# Editing a minibinder against an IrrE N-terminal-like protein

The starting design is a 66-residue minibinder with an N-terminal loop and two helices. Its target is an IrrE N-terminal-like domain-containing protein from Gammaproteobacteria.

Target sequence: MNTVEPSVTRCEELGLSALRALYEPLGLQVVEVAAGENIPGSYWGECEAGLIGNRLYLRGDTPVHSALHEGCHWLCADQGRRAQLHTDAGGDDIEENAVCYLQCLLAERIAGYSRARCFADMDAWGYHFMLGSAQAWFGQDAEDAIARLRQIAPQFLD

Starting design: PPHRYPFMPDSVEEIEEHFANKARRLIKEFRESGGAMTEEEFIAKLEKIIEMFERALKNYEAYKAQ

This is the structural model for those sequences.
């Protein structure tokens, strides 16, 4: 049984203010969950970010990559879908690709984080990219993700 | 995360289908380019698709062997 938590960057390492600085100007509210409490909307893993409507629920031990992934689902959703969002209500494969691409783009905008750290954290967490790493996919096989992101959230592709 | 592209799929057939589709789209793009994509550019892009396919197969075998 492999239950050891991967060594990845956690929100407490950066402080939730770093996540708020990214998300709150965009209209996504970051809600802090106390240590030991269940994270509302968390789908898999006790520490993963939860997304319900326009609120992203984060605990100190929530991985930053998870906070990015779930928040990027919100960013990629149109206004009507956002009110109905739940963590496990993701889009189709190509929307999931756009979310993964966007989380890597936005990792560079979080104080104390970086795209390189996000790649490493996604790999350590077990995203299991077909090309062997998040970095390889991002650099070599992301054209479908970029095309979808241009359709649904082009403001992030400048 | 779900086991779909860009992530490790459940079968080799899914890898084959993904890269075959990439190749089909490249062929369509080349044919519709009206000469904007040269043969040299087309061949280079196709070689990259083949390289990625071979890498994905190697990674798949390593992943399944665990």
């Amino acid at each position: 049984m492999n239950t050891v938590e991967p060594s990845v960057t956690r929100c407490e390492e950066l402080g939730l203010s770093a996540l708020r600085a990214l998300y709150e100007p965009l209209g996504l509210q970051v809600v802090e969950v106390a240590a030991g409490e269940n994270i509302p909307g968390s789908y898999w893993g006790e520490c993963e970010a939860g997304l319900i409507g326009n609120r992203l629920y984060l605990r100190g031990d929530t991985p930053v990559h998870s906070a990015l992934h779930e928040g990027c689902h919100w960013l990629c959703a149109d206004q009507g879908r956002r009110a109905q969002l739940h963590t496990d209500a993701g889009g189709d494969d190509i929307e999931e690709n756009a979310v993964c691409y966007l989380q890597c783009l936005l990792a560079e905008r979080i104080a104390g984080y970086s795209r390189a750290r996000c790649f490493a954290d996604m790999d350590a967490w077990g995203y299991h990219f077909m090309l062997g790493s998040a970095q390889a996919w991002f650099g070599q096989d992301a054209e479908d993700a970029i095309a979808r992101l241009r359709q649904i959230a082009p403001q992030f592709l400048d | 995360p779900p086991h779909r592209y860009p992530f490790m799929p459940d079968s080799v057939e899914e890898i084959e289908e993904h890269f075959a589709n990439k190749a089909r789209r490249l062929i369509k793009e080349f044919r519709e380019s009206g000469g904007a994509m040269t043969e040299e550019e087309f061949i280079a892009k196709l070689e990259k698709i083949i390289e990625m396919f071979e890498r994905a197969l190697k990674n798949y075998e390593a992943y399944k062997a665990q």

All structures and effects on binding here are computed, not measured, and may be mistaken.

The binder sits over a target loop running from Gly126 to Gly132. Its Phe7 lies against target Cys100, Tyr127 and Phe129, and its Met8 pairs backbone to backbone with target His128. Binder Pro9, Ile15, His18, Phe19 and Ala56 surround target Met130, while binder Lys22 and Arg25 form salt bridges to the target's acidic Asp141, Glu143 and Asp144.

Each design is built on and compared with the current lead, initially the starting design. Residues belong to the binder unless labelled as the target's.

## Design 1: Arg4→Asn

What happens when a loop arginine becomes a shorter, neutral asparagine?

Result: Predicted affinity is essentially unchanged, and the current lead stays. Neither side chain keeps a steady hold on the target, so there is little to gain or lose.

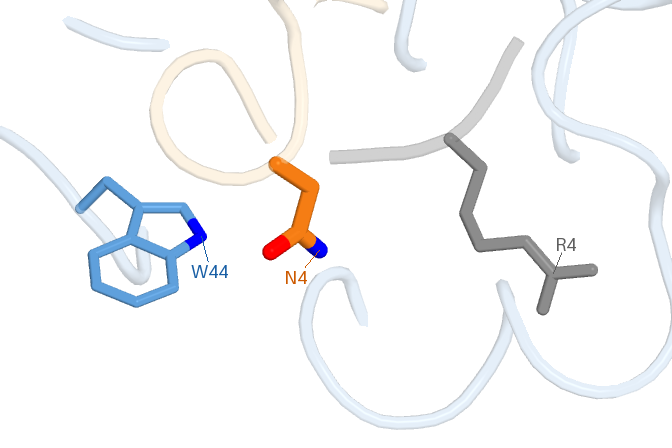
Arg4→Asn near target Trp44, with the old binder overlaid on the new pose, the old side chain gray, the new one orange and target residues blue. Only one of the repeated predictions is pictured each time, with dashes for its possible hydrogen bonds; the text goes by what most predictions agree on, which may be fewer bonds.

## Design 2: Phe7→Ile/His18→Met/Arg25→Phe

How does the binder fare with isoleucine in the loop and two nonpolar replacements in helix 1?

Result: It is a far poorer predicted binder and is set aside. The edits remove the ring against target Tyr127 and Phe129, the hydrogen-bond partner of target Asp141 and the charge facing target Asp144. Any could matter, but the new binder cannot be placed reliably, so its contacts are unknown.

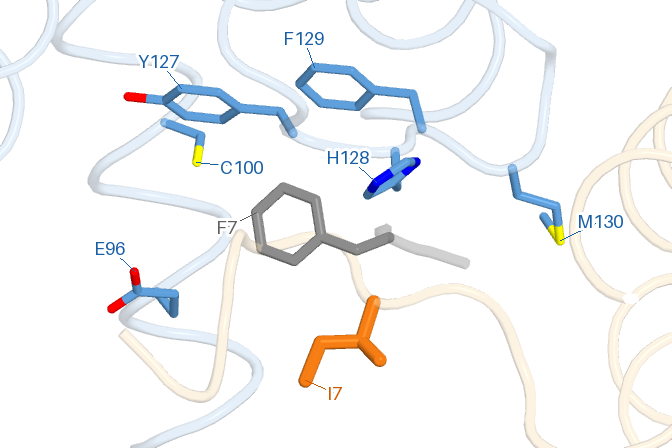
Phe7→Ile with target Glu96, Cys100 and Tyr127 through Met130.

## Design 3: Phe19→Tyr/Ala56→Val/Tyr63→Arg

What if helix 1 gains a hydroxyl, and helix 2 a branched side chain and a charge?

Result: The edits are predicted to destabilize the complex greatly and are dropped. Phe19 and Ala56 originally flank target Met130, and Tyr63 rests on target His128. Crowding around the methionine is plausible, though the new arrangement is too uncertain to confirm it.

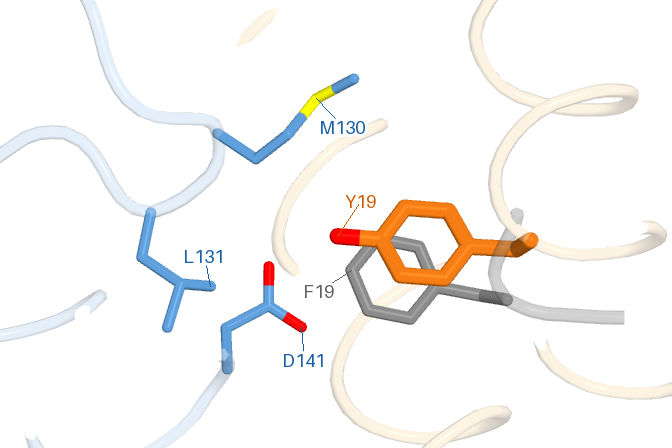
Phe19→Tyr with target Met130, Leu131 and Asp141.

## Design 4: Arg4→Lys/Met8→Tyr

What follows from exchanging one positive loop residue for another and adding a ring nearby?

Result: The pair is expected to reduce affinity and is not kept. Position 4 stays free. Tyr8 leans on target His128 but lacks Met8's backbone hydrogen bond to it, and Phe7 loses target Cys100, suggesting a less well seated loop.

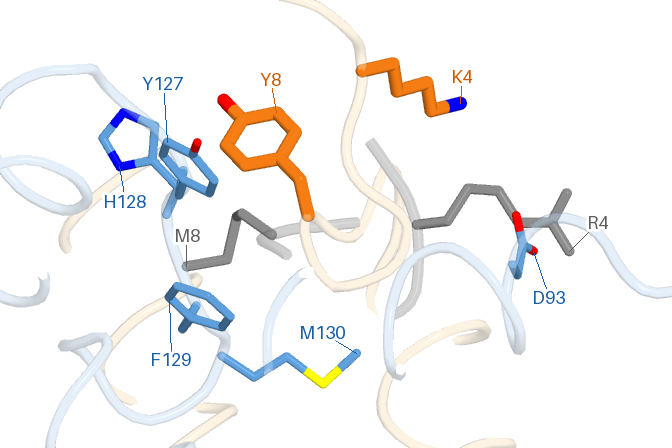
Arg4→Lys/Met8→Tyr with target Asp93 and Tyr127 through Met130.

## Design 5: Phe7→Tyr

Does a hydroxyl on this loop ring make a difference?

Result: Predicted binding stays about level, so Phe7 remains. Tyrosine preserves the packing on target Cys100, Tyr127 and Phe129 and adds a hydrogen bond to target Glu96. That bond may only repay the cost of taking both polar groups out of water.

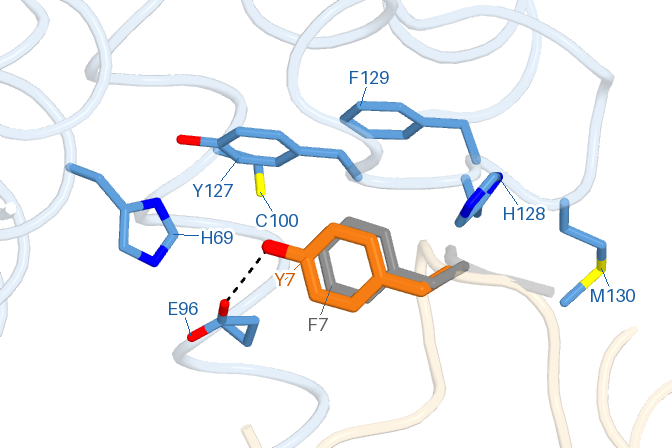
Phe7→Tyr with target His69, Glu96, Cys100, Tyr127 and Phe129.

## Design 6: Tyr63→Phe

And what about removing a hydroxyl from helix 2?

Result: This is a comparable predicted binder, and the current lead stands. Both rings rest on target His128, so the hydroxyl appears dispensable.

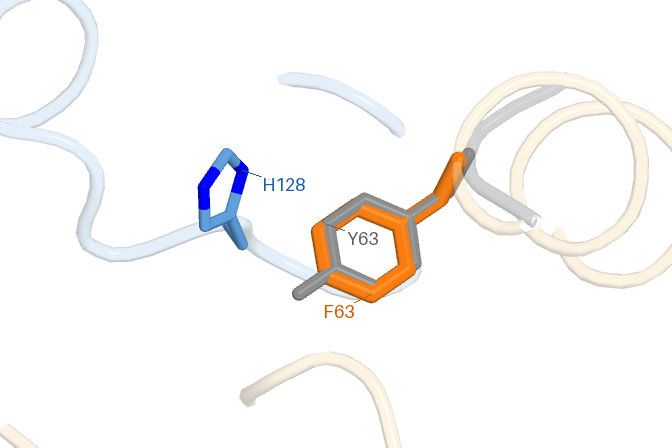
Tyr63→Phe beside target His128.

## Design 7: Met52→Gln

How does a polar amide compare with methionine in helix 2?

Result: The edit is predicted to stabilize the complex, and this design becomes the current lead. Met52 lay against target Leu131, Gln140 and Asp141. Gln52 still touches the leucine and hydrogen-bonds to the backbone of target Gln140, so an amide probably suits this partly polar edge. The gain comes even though Tyr5 leaves target Asn97 and Lys22 loses its salt bridge to target Glu143.

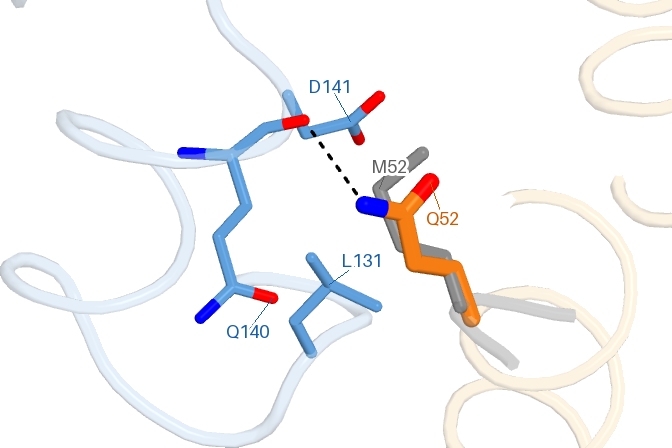
Met52→Gln with target Leu131, Gln140 and Asp141.

## Design 8: Pro6→Ile/Lys45→Arg

What comes of replacing a loop proline and a helix 2 lysine?

Result: Together they are expected to enhance affinity, and both join the current lead. Pro6 had no lasting contact in the previous lead, and Ile6 only grazes target Gly126 and Tyr127. Position 45 stays off the interface. Tyr5, however, now reaches target Glu48, His65 and Ser66. Removing proline's backbone constraint may let the loop resettle, though neither edit is tested alone.

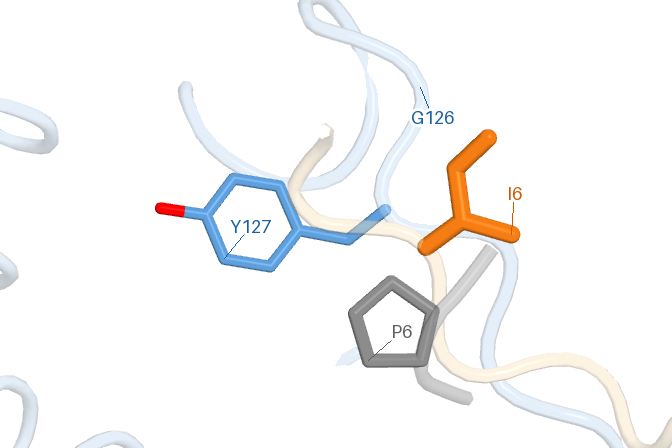
Pro6→Ile with target Gly126 and Tyr127.

## Design 9: Ile15→Val

Does trimming one carbon from this helix 1 side chain matter?

Result: Expected affinity hardly moves, and Ile15 stays. Valine still reaches target Met130. Tyr5 lets go of target Glu48 and Ser66, suggesting that those contacts are not essential.

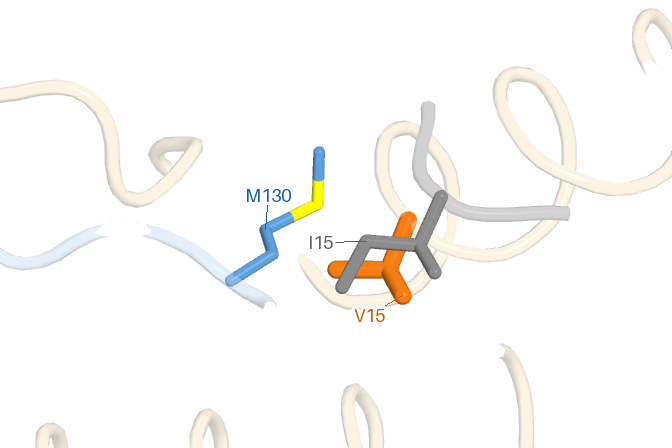
Ile15→Val beside target Met130.

## Design 10: Ile15→Val/Arg55→Tyr

What if the same trim comes with a tyrosine in helix 2?

Result: The design is a poorer predicted binder and is discarded. Since valine alone changed little, Tyr55 is the likelier cause. It touches target Leu131, as arginine did, and also target Gly132, while Phe19 and Asn59 lose their packing on target Met130. The rigid ring may be nudging the helices out of place.

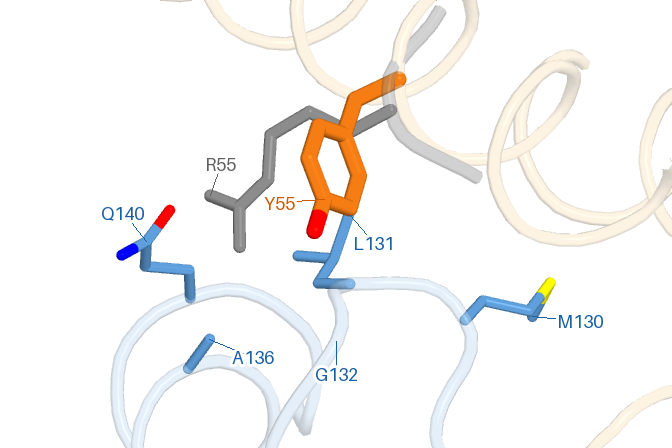
Arg55→Tyr with target Met130, Leu131, Gly132, Ala136 and Gln140.

## Design 11: Pro1→Arg/Pro2→Tyr/Met8→Leu

How does the loop respond to two new residues at its tip and a leucine further along?

Result: A large loss of affinity is expected, and the current lead is retained. Arg1 only brushes the target, and Tyr2 trades target Trp44 for target Glu5, Pro6 and Trp125. Leu8, like Tyr8 earlier, lacks the backbone hydrogen bond to target His128. That recurring loss is suggestive, although the edits cannot be separated.

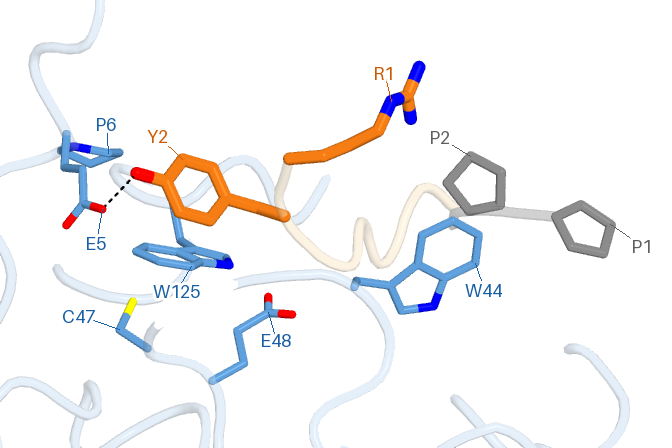
Pro1→Arg/Pro2→Tyr with target Glu5, Pro6, Trp44 and Trp125, the old binder overlaid on the new pose.

## Design 12: Ala56→Arg/Tyr63→Glu

What do two charged side chains do in helix 2?

Result: They are predicted to destabilize the complex severely, and neither is kept. Arg56 still meets target Met130, but puts a long, charged group where a methyl sat. Glu63 gives up the ring's contact with target His128. Either change could be costly.

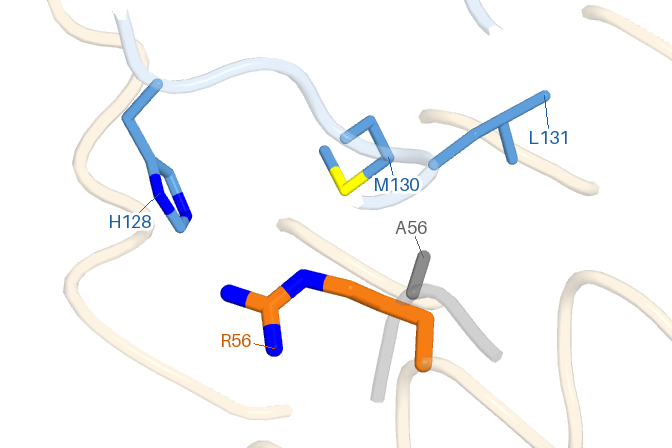
Ala56→Arg with target His128, Met130 and Leu131.

## Design 13: Pro1→Lys/Ile6→Thr/Asn59→Gly

What is the effect of a more polar loop together with glycine in helix 2?

Result: This much poorer predicted binder is set aside. Lys1 and Thr6 merely skim the target. Gly59 lacks the amide that hydrogen-bonded to the backbone of target Met130, and glycine also tends to loosen helices. It is a reasonable suspect, but Pro2 and Tyr5 lose contacts too.

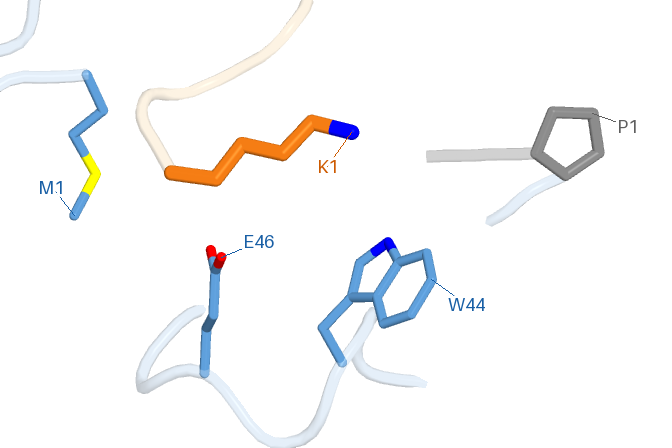
Pro1→Lys with target Met1, Trp44 and Glu46, the old binder overlaid on the new pose.

## Design 14: Phe7→Lys/Pro9→Ile

How do lysine and isoleucine behave at these loop positions?

Result: Predicted affinity falls sharply, so the current lead stays. Lys7 forms a salt bridge with target Asp93 but abandons the ring's broad packing, including target Cys100, Tyr127 and Phe129. Ile9 keeps proline's contact with target Met130, while Met8 loses its backbone bond. An ion pair seems poor compensation for these losses.

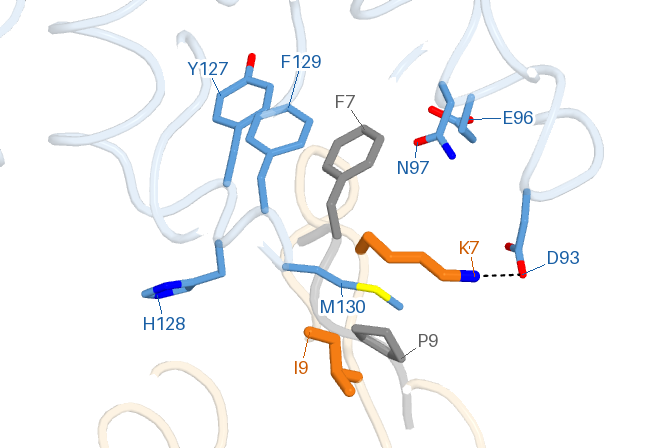
Phe7→Lys/Pro9→Ile with target Asp93, Glu96, Asn97 and Tyr127 through Met130.

## Design 15: His18→Leu/Asn59→Thr

What happens when each helix takes a less polar side chain?

Result: The edits are expected to reduce affinity greatly and are dropped. Both new residues still touch target Met130, but Leu18 cannot hydrogen-bond to target Asp141, and Thr59 misses asparagine's bond to the target backbone. Packing alone appears insufficient at one or both sites.

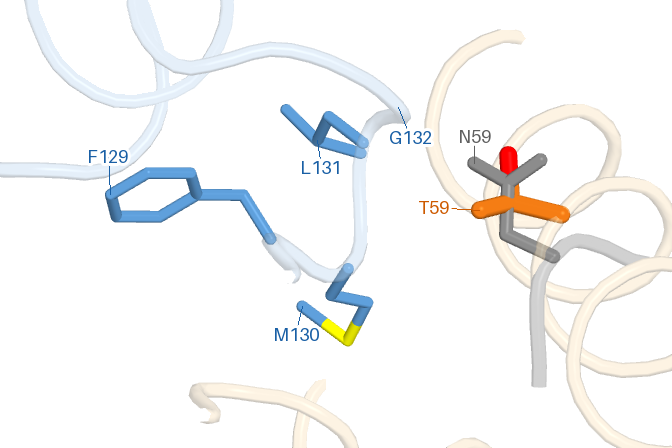
Asn59→Thr with target Phe129 through Gly132.

## Design 16: Ser11→Lys/Glu14→Gly/Arg55→Ile

What about lysine in the loop, glycine in helix 1 and isoleucine in helix 2?

Result: The design is a better predicted binder and becomes the current lead. Positions 11 and 14 make no steady target contact before or after. Ile55 keeps the contact with target Leu131, which a compact nonpolar side chain may suit better than arginine or tyrosine. The loop also shifts: Arg4 engages target Trp125, and Tyr5 moves to target Glu96. No single edit can take the credit.

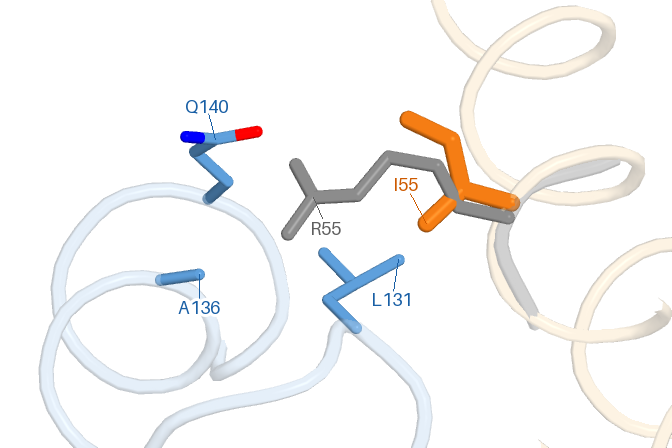
Arg55→Ile with target Leu131, Ala136 and Gln140.

## The final design

The best design carries Pro6→Ile/Ser11→Lys/Glu14→Gly/Lys45→Arg/Met52→Gln/Arg55→Ile. It is a far better predicted binder than the start, with a confidently modelled interface.

Final sequence: PPHRYIFMPDKVEGIEEHFANKARRLIKEFRESGGAMTEEEFIARLEKIIEQFEIALKNYEAYKAQ

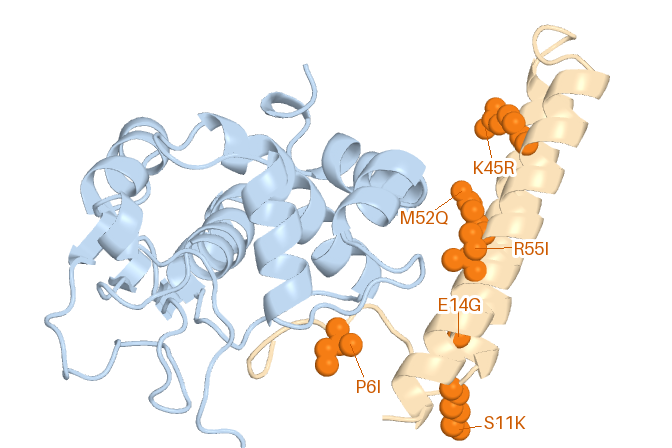
The whole final complex, with the target pale blue, the binder pale orange and side chains that differ from the start as orange spheres.

## What this target wants

The predictions favor a binder that grips the target loop from Tyr127 to Leu131 through both packing and backbone hydrogen bonds. In the binder's loop, that means an aromatic ring at position 7, either phenylalanine or tyrosine, and Met8 with its backbone paired to target His128. Either ring also serves at position 63, against that same histidine.

Around target Met130 and Leu131, they favor compact nonpolar residues: isoleucine or valine at 15, alanine at 56 and probably isoleucine at 55. Polar partners border this patch, with His18 and Lys22 facing target Asp141, Gln52 bonding to target Gln140, and Asn59 holding the target backbone.

The changes to avoid, mostly inferred from combined edits, are losing the rings at 7 or 63, disturbing the backbone pairing at 8, placing tyrosine at 55, enlarging 56, and removing the hydrogen bonds at 18 and 59.